User: A lone tyrosine stands among the acidic, amide and aliphatic side chains of a mostly helical site on TnpV, a protein from Enterococcus. I want to compare variants of a nanobody directed at that site.

Target sequence: MNSQSIQLSNQKKYDQPLQDYGVIAKEYLKEKYLIQYTTLLTEGTLMEYLHELQTEAINQEMLLEEEMLQERSYPKTENPLVIEAHLKVIQSLAREQVITDLQIQIDNL

Starting nanobody: EVQLVESGGGLVQPGGSLRLSCAASGFTFSLYTASWVRQAPGKGLEWVAVINPSTSSTDYVDSVKGRFTISRDNAKKSLYLQMNSLRAEDTAVYYCARLWFVGGSKRPLRIHVRGQGTLVTVSS

Predicted structure:
């Protein structure tokens, strides 16, 4: 009773669908480390871990984007199309780095 | 809430020993690489020791090899550093850290979460 209740409570807490980085992490873990993936699933910790990684990846992307903007490569213009293109390049670079970091984090399991 | 809390620091004479402890809470501790880092007075952070989650493999900065031992107890969500043969140059605030590895280099360490630290003073 109590252990089933606790598991249901934890499962409800992490029942939200994984998004973006969480899906990337899940598929990488399942593809490369199927035994570890299955172990976490049967222990009931898989979704908690994947949501932790999703949150951490989002936070790391935001930090990287902020650092890249501070490097003073910001275009000297008020043209919103040029500014938006610059921001999208920064976001793309930060995303590539975060995906790499996420995979390395999983590799160290 | 994600927390790391260090303890076990104190004043010790050269050649002495101390054991540092770190209590982790609020995350799946057993699945993360953990580390001890230190900051000597007036200096930057120095990586001391690291322990991987699944293999329990360890690595150390050269200056502490053979004297310090990192270990973990995943059931207790705890990290330890046994420090033997202490020297004056080991005087520092020691932090427990959860690491996030940044690609492109084998060991650029981004300290993701760390505690408030515990002071170790090695003095006569």
């Amino acid at each position: 009773m109590n252990s089933q209740s606790i598991q249901l409570s934890n499962q409800k807490k992490y029942d939200q669908p994984l998004q973006d980085y969480g899906v990337i992490a899940k598929e990488y873990l399942k593809e490369k480390y199927l035994i570890q993936y299955t172990t976490l699933l049967t222990e009931g910790t898989l979704m908690e871990y994947l949501h932790e990684l999703q949150t951490e990846a989002i936070n790391q992307e935001m930090l990287l984007e902020e650092e890249m903007l501070q490097e003073r490569s910001y275009p000297k213009t008020e043209n919103p199309l040029v500014i938006e293109a610059h921001l999208k390049v920064i976001q793309s670079l930060a995303r590539e780095q975060v995906i790499t970091d996420l995979q390395i984090q999983i590799d160290n399991l | 809430e994600v927390q790391l809390v260090e303890s076990g620091g104190g004043l010790v004479q050269p050649g002495g020993s101390l054991r540092l402890s770190c209590a982790a809470s609020g995350f799946t501790f057993s699945l993360y690489t953990a580390s001890w880092v230190r900051q000597a007075p007036g200096k930057g952070l120095e990586w001391v020791a690291v322990i991987n989650p699944s293999t329990s493999s360890t690595d150390y900065v050269d200056s502490v090899k053979g004297r310090f031992t990192i270990s973990r107890d995943n059931a207790k969500k705890s990290l330890y550093l046994q420090m033997n043969s202490l020297r004056a140059e080991d005087t520092a605030v020691y932090y427990c850290a959860r690491l996030w590895f940044v690609g492109g280099s084998k060991r650029p360490l981004r300290i993701h979460v760390r505690g408030q630290g515990t002071l170790v003073t090695v003095s006569s």

How do the two meet?

Advisor: None of these binders has been made or tested, so structures and binding effects alike are predictions. Numbering is sequential along each chain, without an antibody scheme.

In CDR1, binder L31 lies against target L40, Y49 and L109, while binder T28 and Y32 hydrogen-bond to target E52. CDR2 meets the target's C-terminal end. In CDR3, binder W100 sits among helical target residues including E56, Q60, D101 and L102, and binder R98 and R110 form salt bridges with target E56 and E67. Each variant is compared with the baseline, the best design so far.

User: Does T33Q+G103R strengthen the binder's hold on the target?

Advisor: No, predicted binding gets weaker. In the baseline, T33 in CDR1 grazes target N108, and the backbone of G103 in CDR3 hydrogen-bonds to target D101. The variant cannot be placed reliably, so its contacts are unknown, and neither mutation can be singled out.

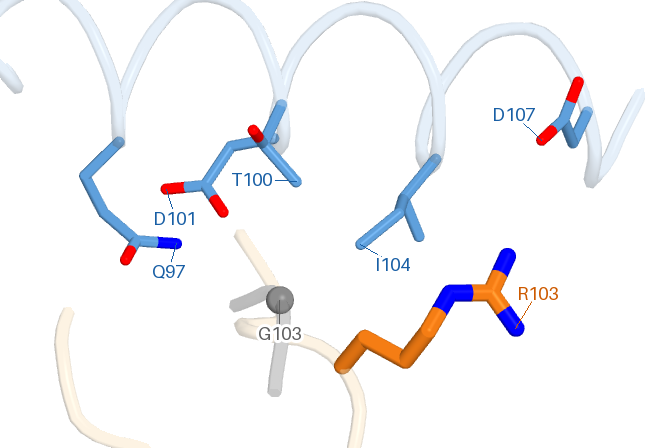
G103R near target Q97, D101 and I104, with the old side chain gray, the new one orange and target residues blue. Each close-up shows one of several predicted models, with close polar atoms joined by dashes; some don't hold up in repeat predictions, and the text doesn't count them.

User: Is Y32I+S54V expected to keep, gain or lose binding?

Advisor: It is likely to lose a great deal. Binder Y32 rests on target Y49 and bonds to E52, while S54 in CDR2 hydrogen-bonds to the backbone of target L109. Neither replacement has a hydroxyl, which may explain the loss, though the variant's pose is too uncertain to tell.

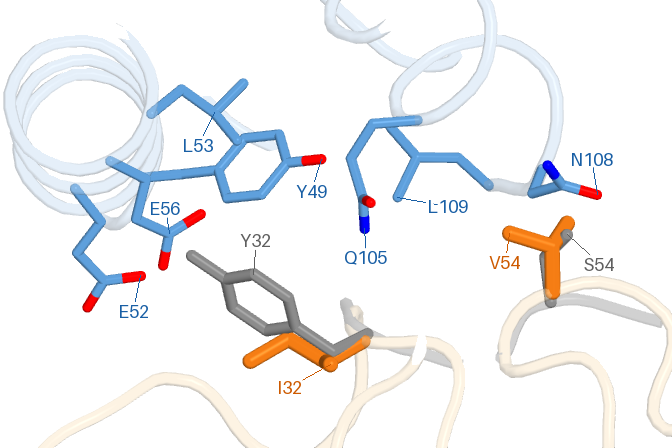
Y32I+S54V laid onto the earlier design's pose, near target Y49, E52, N108 and L109.

User: True or false: F101L binds less tightly than the baseline.

Advisor: False; it is predicted to bind more tightly. F101 in CDR3 lies against target I104 and N108. Leucine keeps both and adds packing and a backbone hydrogen bond with target Q105, although binder R110 loses its bond to target Q60. The smaller side chain may let the loop settle better against the helix. F101L joins the baseline.

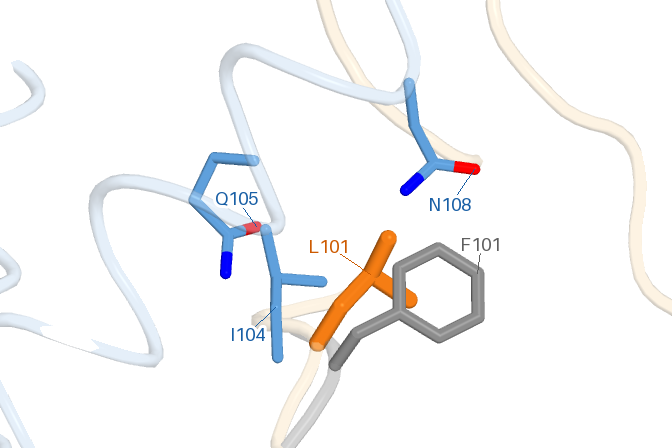
F101L beside target I104, Q105 and N108.

User: Say we add A34M+V102T. Gain, loss, or no real change?

Advisor: A predicted gain. In CDR3, V102 only rests against target D101, whereas threonine hydrogen-bonds to target Q97 and D101. A similarly sized side chain with a hydroxyl plausibly suits these polar neighbours. Position 34 in CDR1 makes no lasting target contact either way, but methionine could act within the nanobody, so the credit cannot be divided. Both mutations are carried forward.

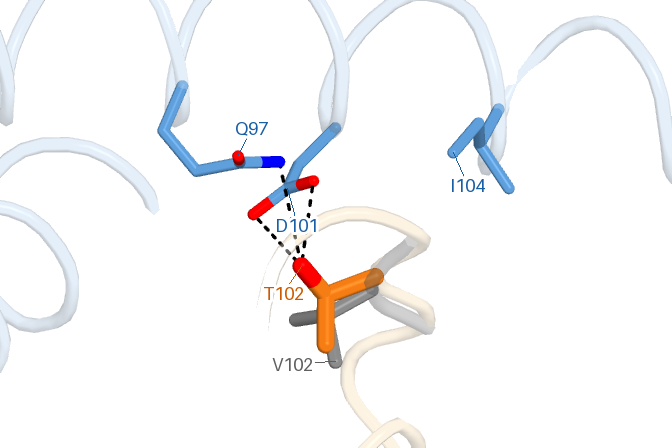
V102T beside target Q97, D101 and I104.

User: Does L101Y help or hurt?

Advisor: It hurts predicted binding. Tyrosine keeps the contacts with target I104 and N108 and the backbone bond to Q105, but loses leucine's packing against Q105. Binder W100 also loses a hydrogen bond that it makes to target D101 in the baseline. Since leucine outperforms phenylalanine too, an aromatic ring may simply fit less well here.

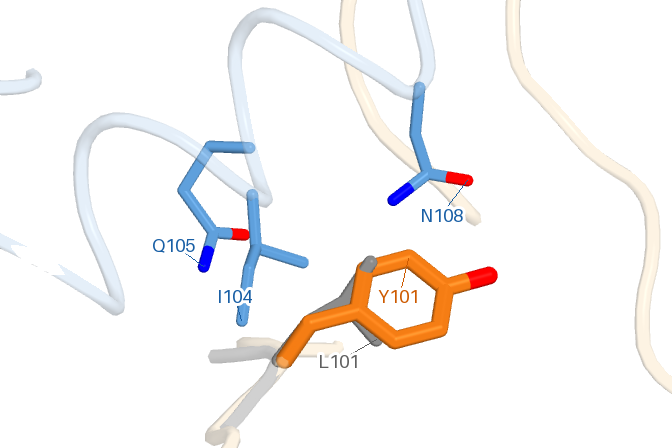
L101Y beside target I104, Q105 and N108.

User: Does Y32L+G104R tighten the binder's grip?

Advisor: No, computed binding is far weaker. Binder Y32 lies against target Y49 and E52 and bonds to the latter, while leucine holds no steady contact. Nearby, binder T28 loses its packing on target E52 and gains a hydrogen bond to E48. In CDR3, R104 leans on target Q97, which glycine only brushed. Losing the tyrosine is a plausible cause, but it is not isolated.

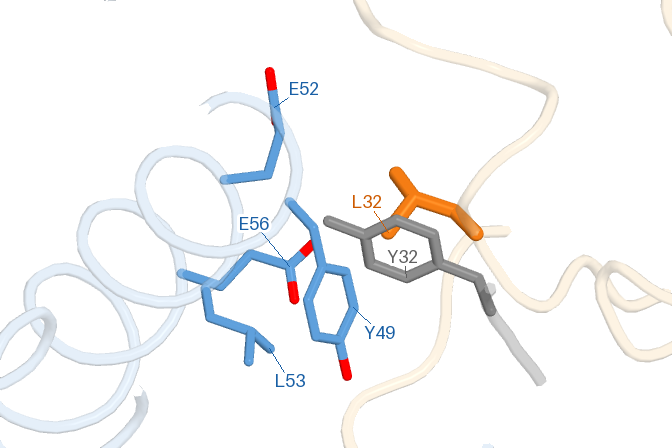
Y32L near target Y49, E52, L53 and E56.

User: Should W100Y keep, gain or lose binding?

Advisor: It is likely to lose binding. Binder W100 spans target E56, A57, Q60, D101, L102 and Q105 and hydrogen-bonds to D101. Tyrosine gives up that bond and the nonpolar contacts with target A57 and L102, suggesting that its single ring fills the space less completely.

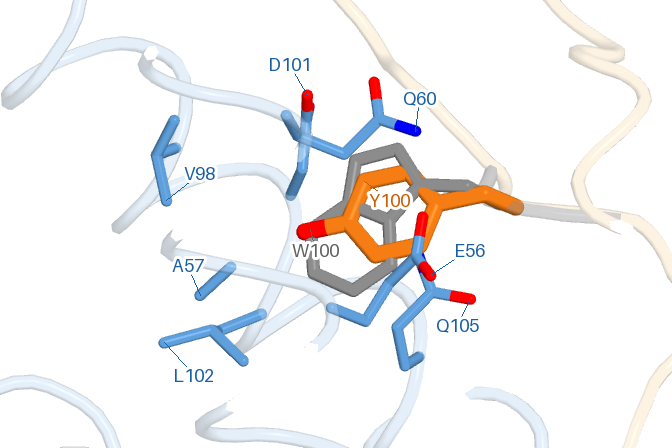
W100Y among target E56, A57, Q60, D101, L102 and Q105.

User: True or false: H112S binds less tightly than the baseline.

Advisor: False; modelled binding is tighter. H112 in CDR3 presses against target E56 and hydrogen-bonds to it, while serine hardly reaches it. The contacts do not explain the gain, though relief of crowding is possible. H112S enters the baseline.

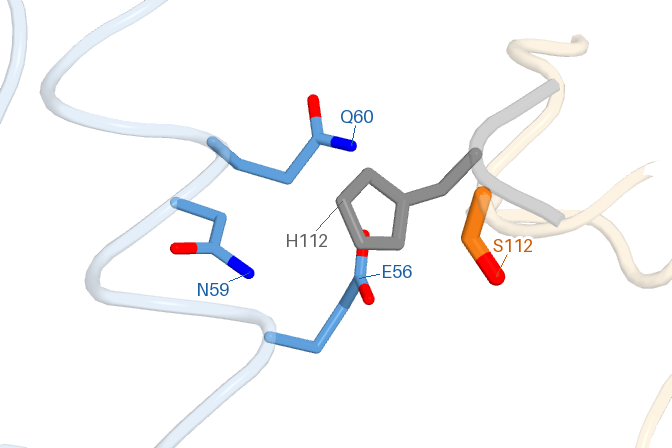
H112S near target E56, N59 and Q60.

User: Suppose we introduce G26A. Gain, loss, or no real change?

Advisor: No real change is predicted. This CDR1 position only skims target E52, as glycine or alanine. Binder T28 picks up contact with target Y49 without evident benefit, and the baseline keeps G26.

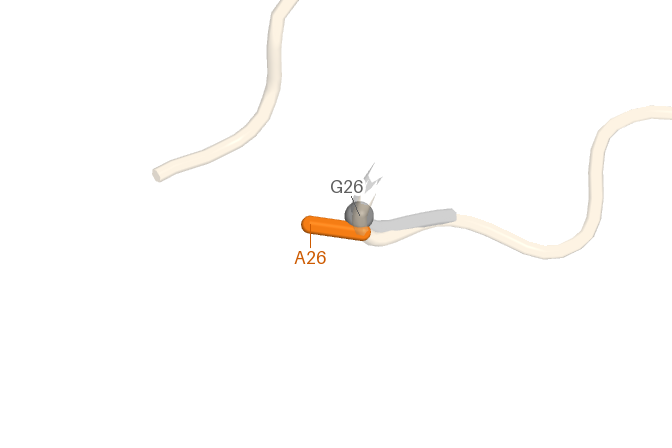
G26A, with no target residue close enough to be drawn.

User: Does F27L+G103A help or hurt?

Advisor: It is expected to hurt. F27 in CDR1 lightly touches target E48 and E52, and leucine brushes only E52. Binder A103 loses glycine's backbone bond to target D101 and merely grazes Q97, D101 and I104, while binder T102 gains a bond to target Q97 relative to this baseline. Either mutation could be responsible, perhaps by altering the shape of its loop.

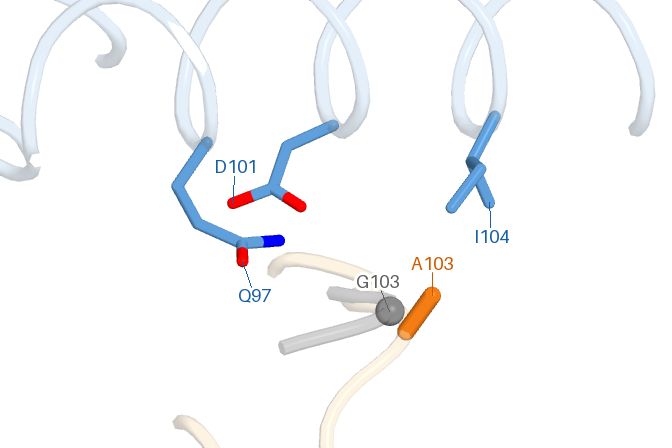
G103A near target Q97, D101 and I104.

User: Does W100S+G103R strengthen binding?

Advisor: No, predicted binding falls sharply. Serine replaces binder W100's broad packing and hydrogen bond with glancing contacts at target E56 and Q105. Binder R103 trades the backbone bond to target D101 for a salt bridge with E67. The pose shifts, and binder L101 leaves target I104, Q105 and N108 for A57 and L102, the tryptophan's former partners. This suggests that W100 holds the loop in place, although the arginine may also drive the shift.

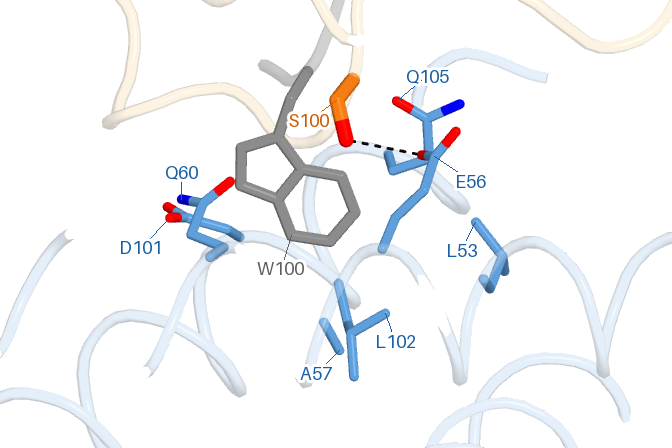
W100S among target E56, A57, Q60, D101, L102 and Q105.

User: Would N52D be expected to keep, gain or lose binding?

Advisor: It is likely to keep it. Asparagine and aspartate at this CDR2 position both make only faint contact with target N108, so the added charge seems to matter little. The baseline stays as it is.

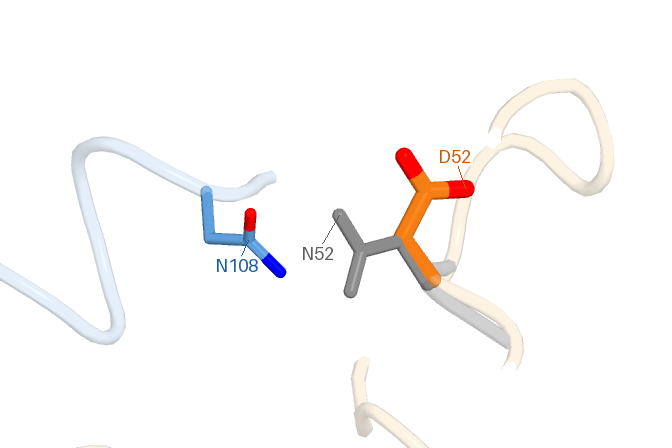
N52D near target N108.

User: True or false: L31H+Y32F binds less tightly than the baseline.

Advisor: True, according to the prediction. Binder H31 keeps leucine's contacts with target L40, Y49 and L109, but puts a polar ring on a hydrophobic patch. Binder F32 still rests on target Y49 and E52, but lacks the hydroxyl that bonds to E52. Either change could account for the loss.

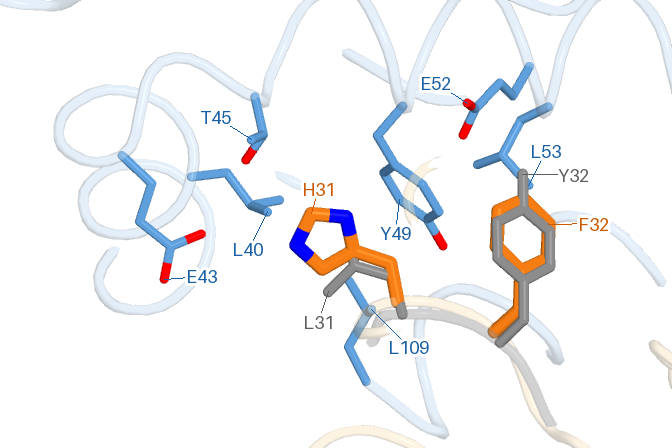
L31H+Y32F near target L40, Y49, E52 and L109.

User: Say we build in P53Q+S112R. Gain, loss, or no real change?

Advisor: A computed loss. In CDR2, Q53 exchanges proline's packing on target L109 for a hydrogen bond to the backbone of target N108. Binder R112 lies against target E56 and forms a salt bridge where serine scarcely touched, and binder T28 gains contact with target Y49. These added contacts do not explain a loss; giving up proline's rigidity or adding bulk at 112 might.

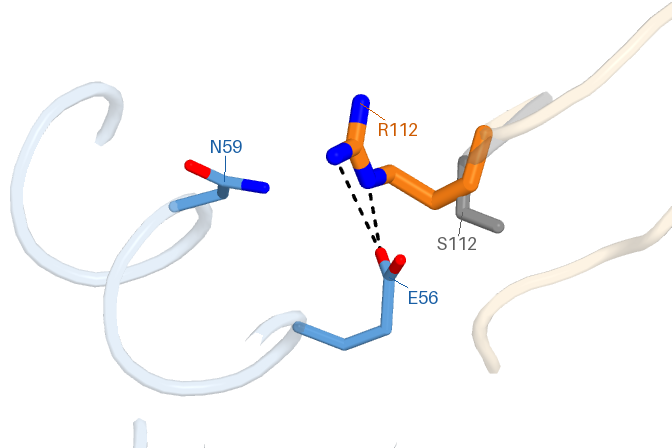
S112R near target E56 and N59.

User: Does S112L help or hurt?

Advisor: It hurts modelled binding. Leucine makes fuller contact with target E56 than serine does, placing a greasy group beside a carboxylate that favors water. Together with the histidine and arginine results, this suggests that a small side chain suits binder position 112.

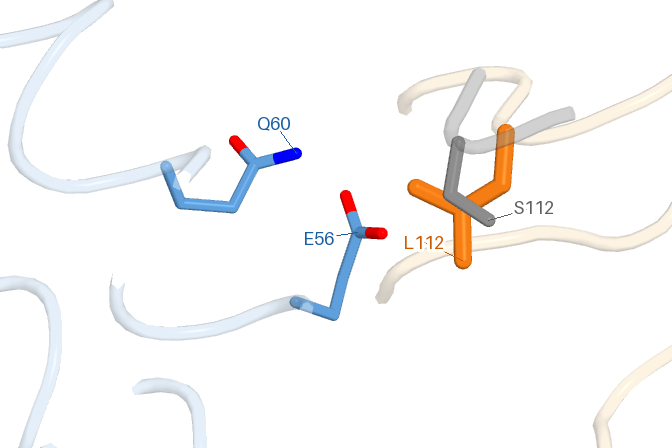
S112L near target E56 and Q60.

User: Does G103V strengthen the hold on the target?

Advisor: No, predicted binding stays roughly where it is. Valine loses the backbone bond to target D101 but settles against target I104, while binder T102 gains a bond to target Q97 and binder R107 a salt bridge with target E67. These changes may offset each other. Glycine stays in the baseline but appears replaceable, so the earlier paired losses cannot simply be blamed on removing it.

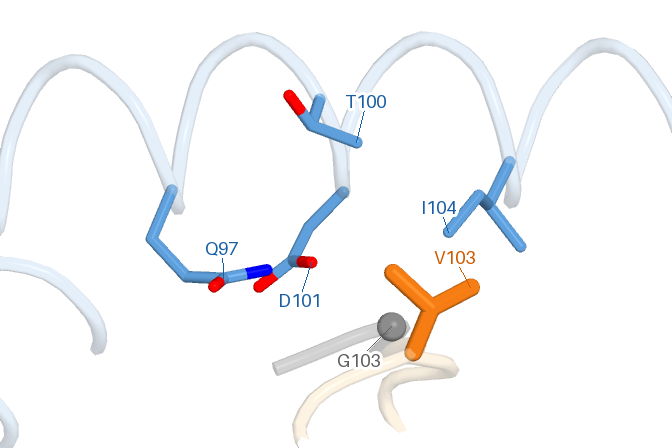
G103V near target Q97, D101 and I104.

User: Which design comes out best overall?

Advisor: The one carrying A34M+F101L+V102T+H112S. It is predicted to bind far better than the start, and its interface is modelled with confidence.

Final sequence: EVQLVESGGGLVQPGGSLRLSCAASGFTFSLYTMSWVRQAPGKGLEWVAVINPSTSSTDYVDSVKGRFTISRDNAKKSLYLQMNSLRAEDTAVYYCARLWLTGGSKRPLRISVRGQGTLVTVSS

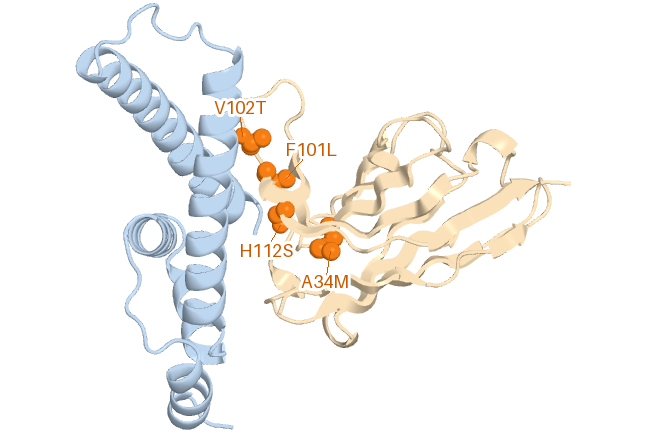
The final complex, with the target pale blue, the binder pale orange and side chains that differ from the start as orange spheres.

User: What does this target want from a binder?

Advisor: In CDR3, the predictions favor tryptophan at 100, reaching target A57 and L102 and bonding to D101. They prefer leucine to phenylalanine or tyrosine at 101, against target I104 and N108. Threonine at 102 offers target D101 a hydroxyl, though its benefit is seen only together with binder M34. Binder position 103 accepts glycine or valine, and 112 does best with serine.

In CDR1, they favor leucine at 31 on the target's hydrophobic patch and tyrosine at 32, with its ring on target Y49 and its hydroxyl at E52, although that evidence comes from paired mutations. Binder T28, R98 and R110 supply polar and charged partners for target E52, E56 and E67, but no variant tests them.

The predictions argue against shrinking binder W100, replacing Y32 with an aliphatic residue, or putting bulk at 112, even where that adds contact with the target.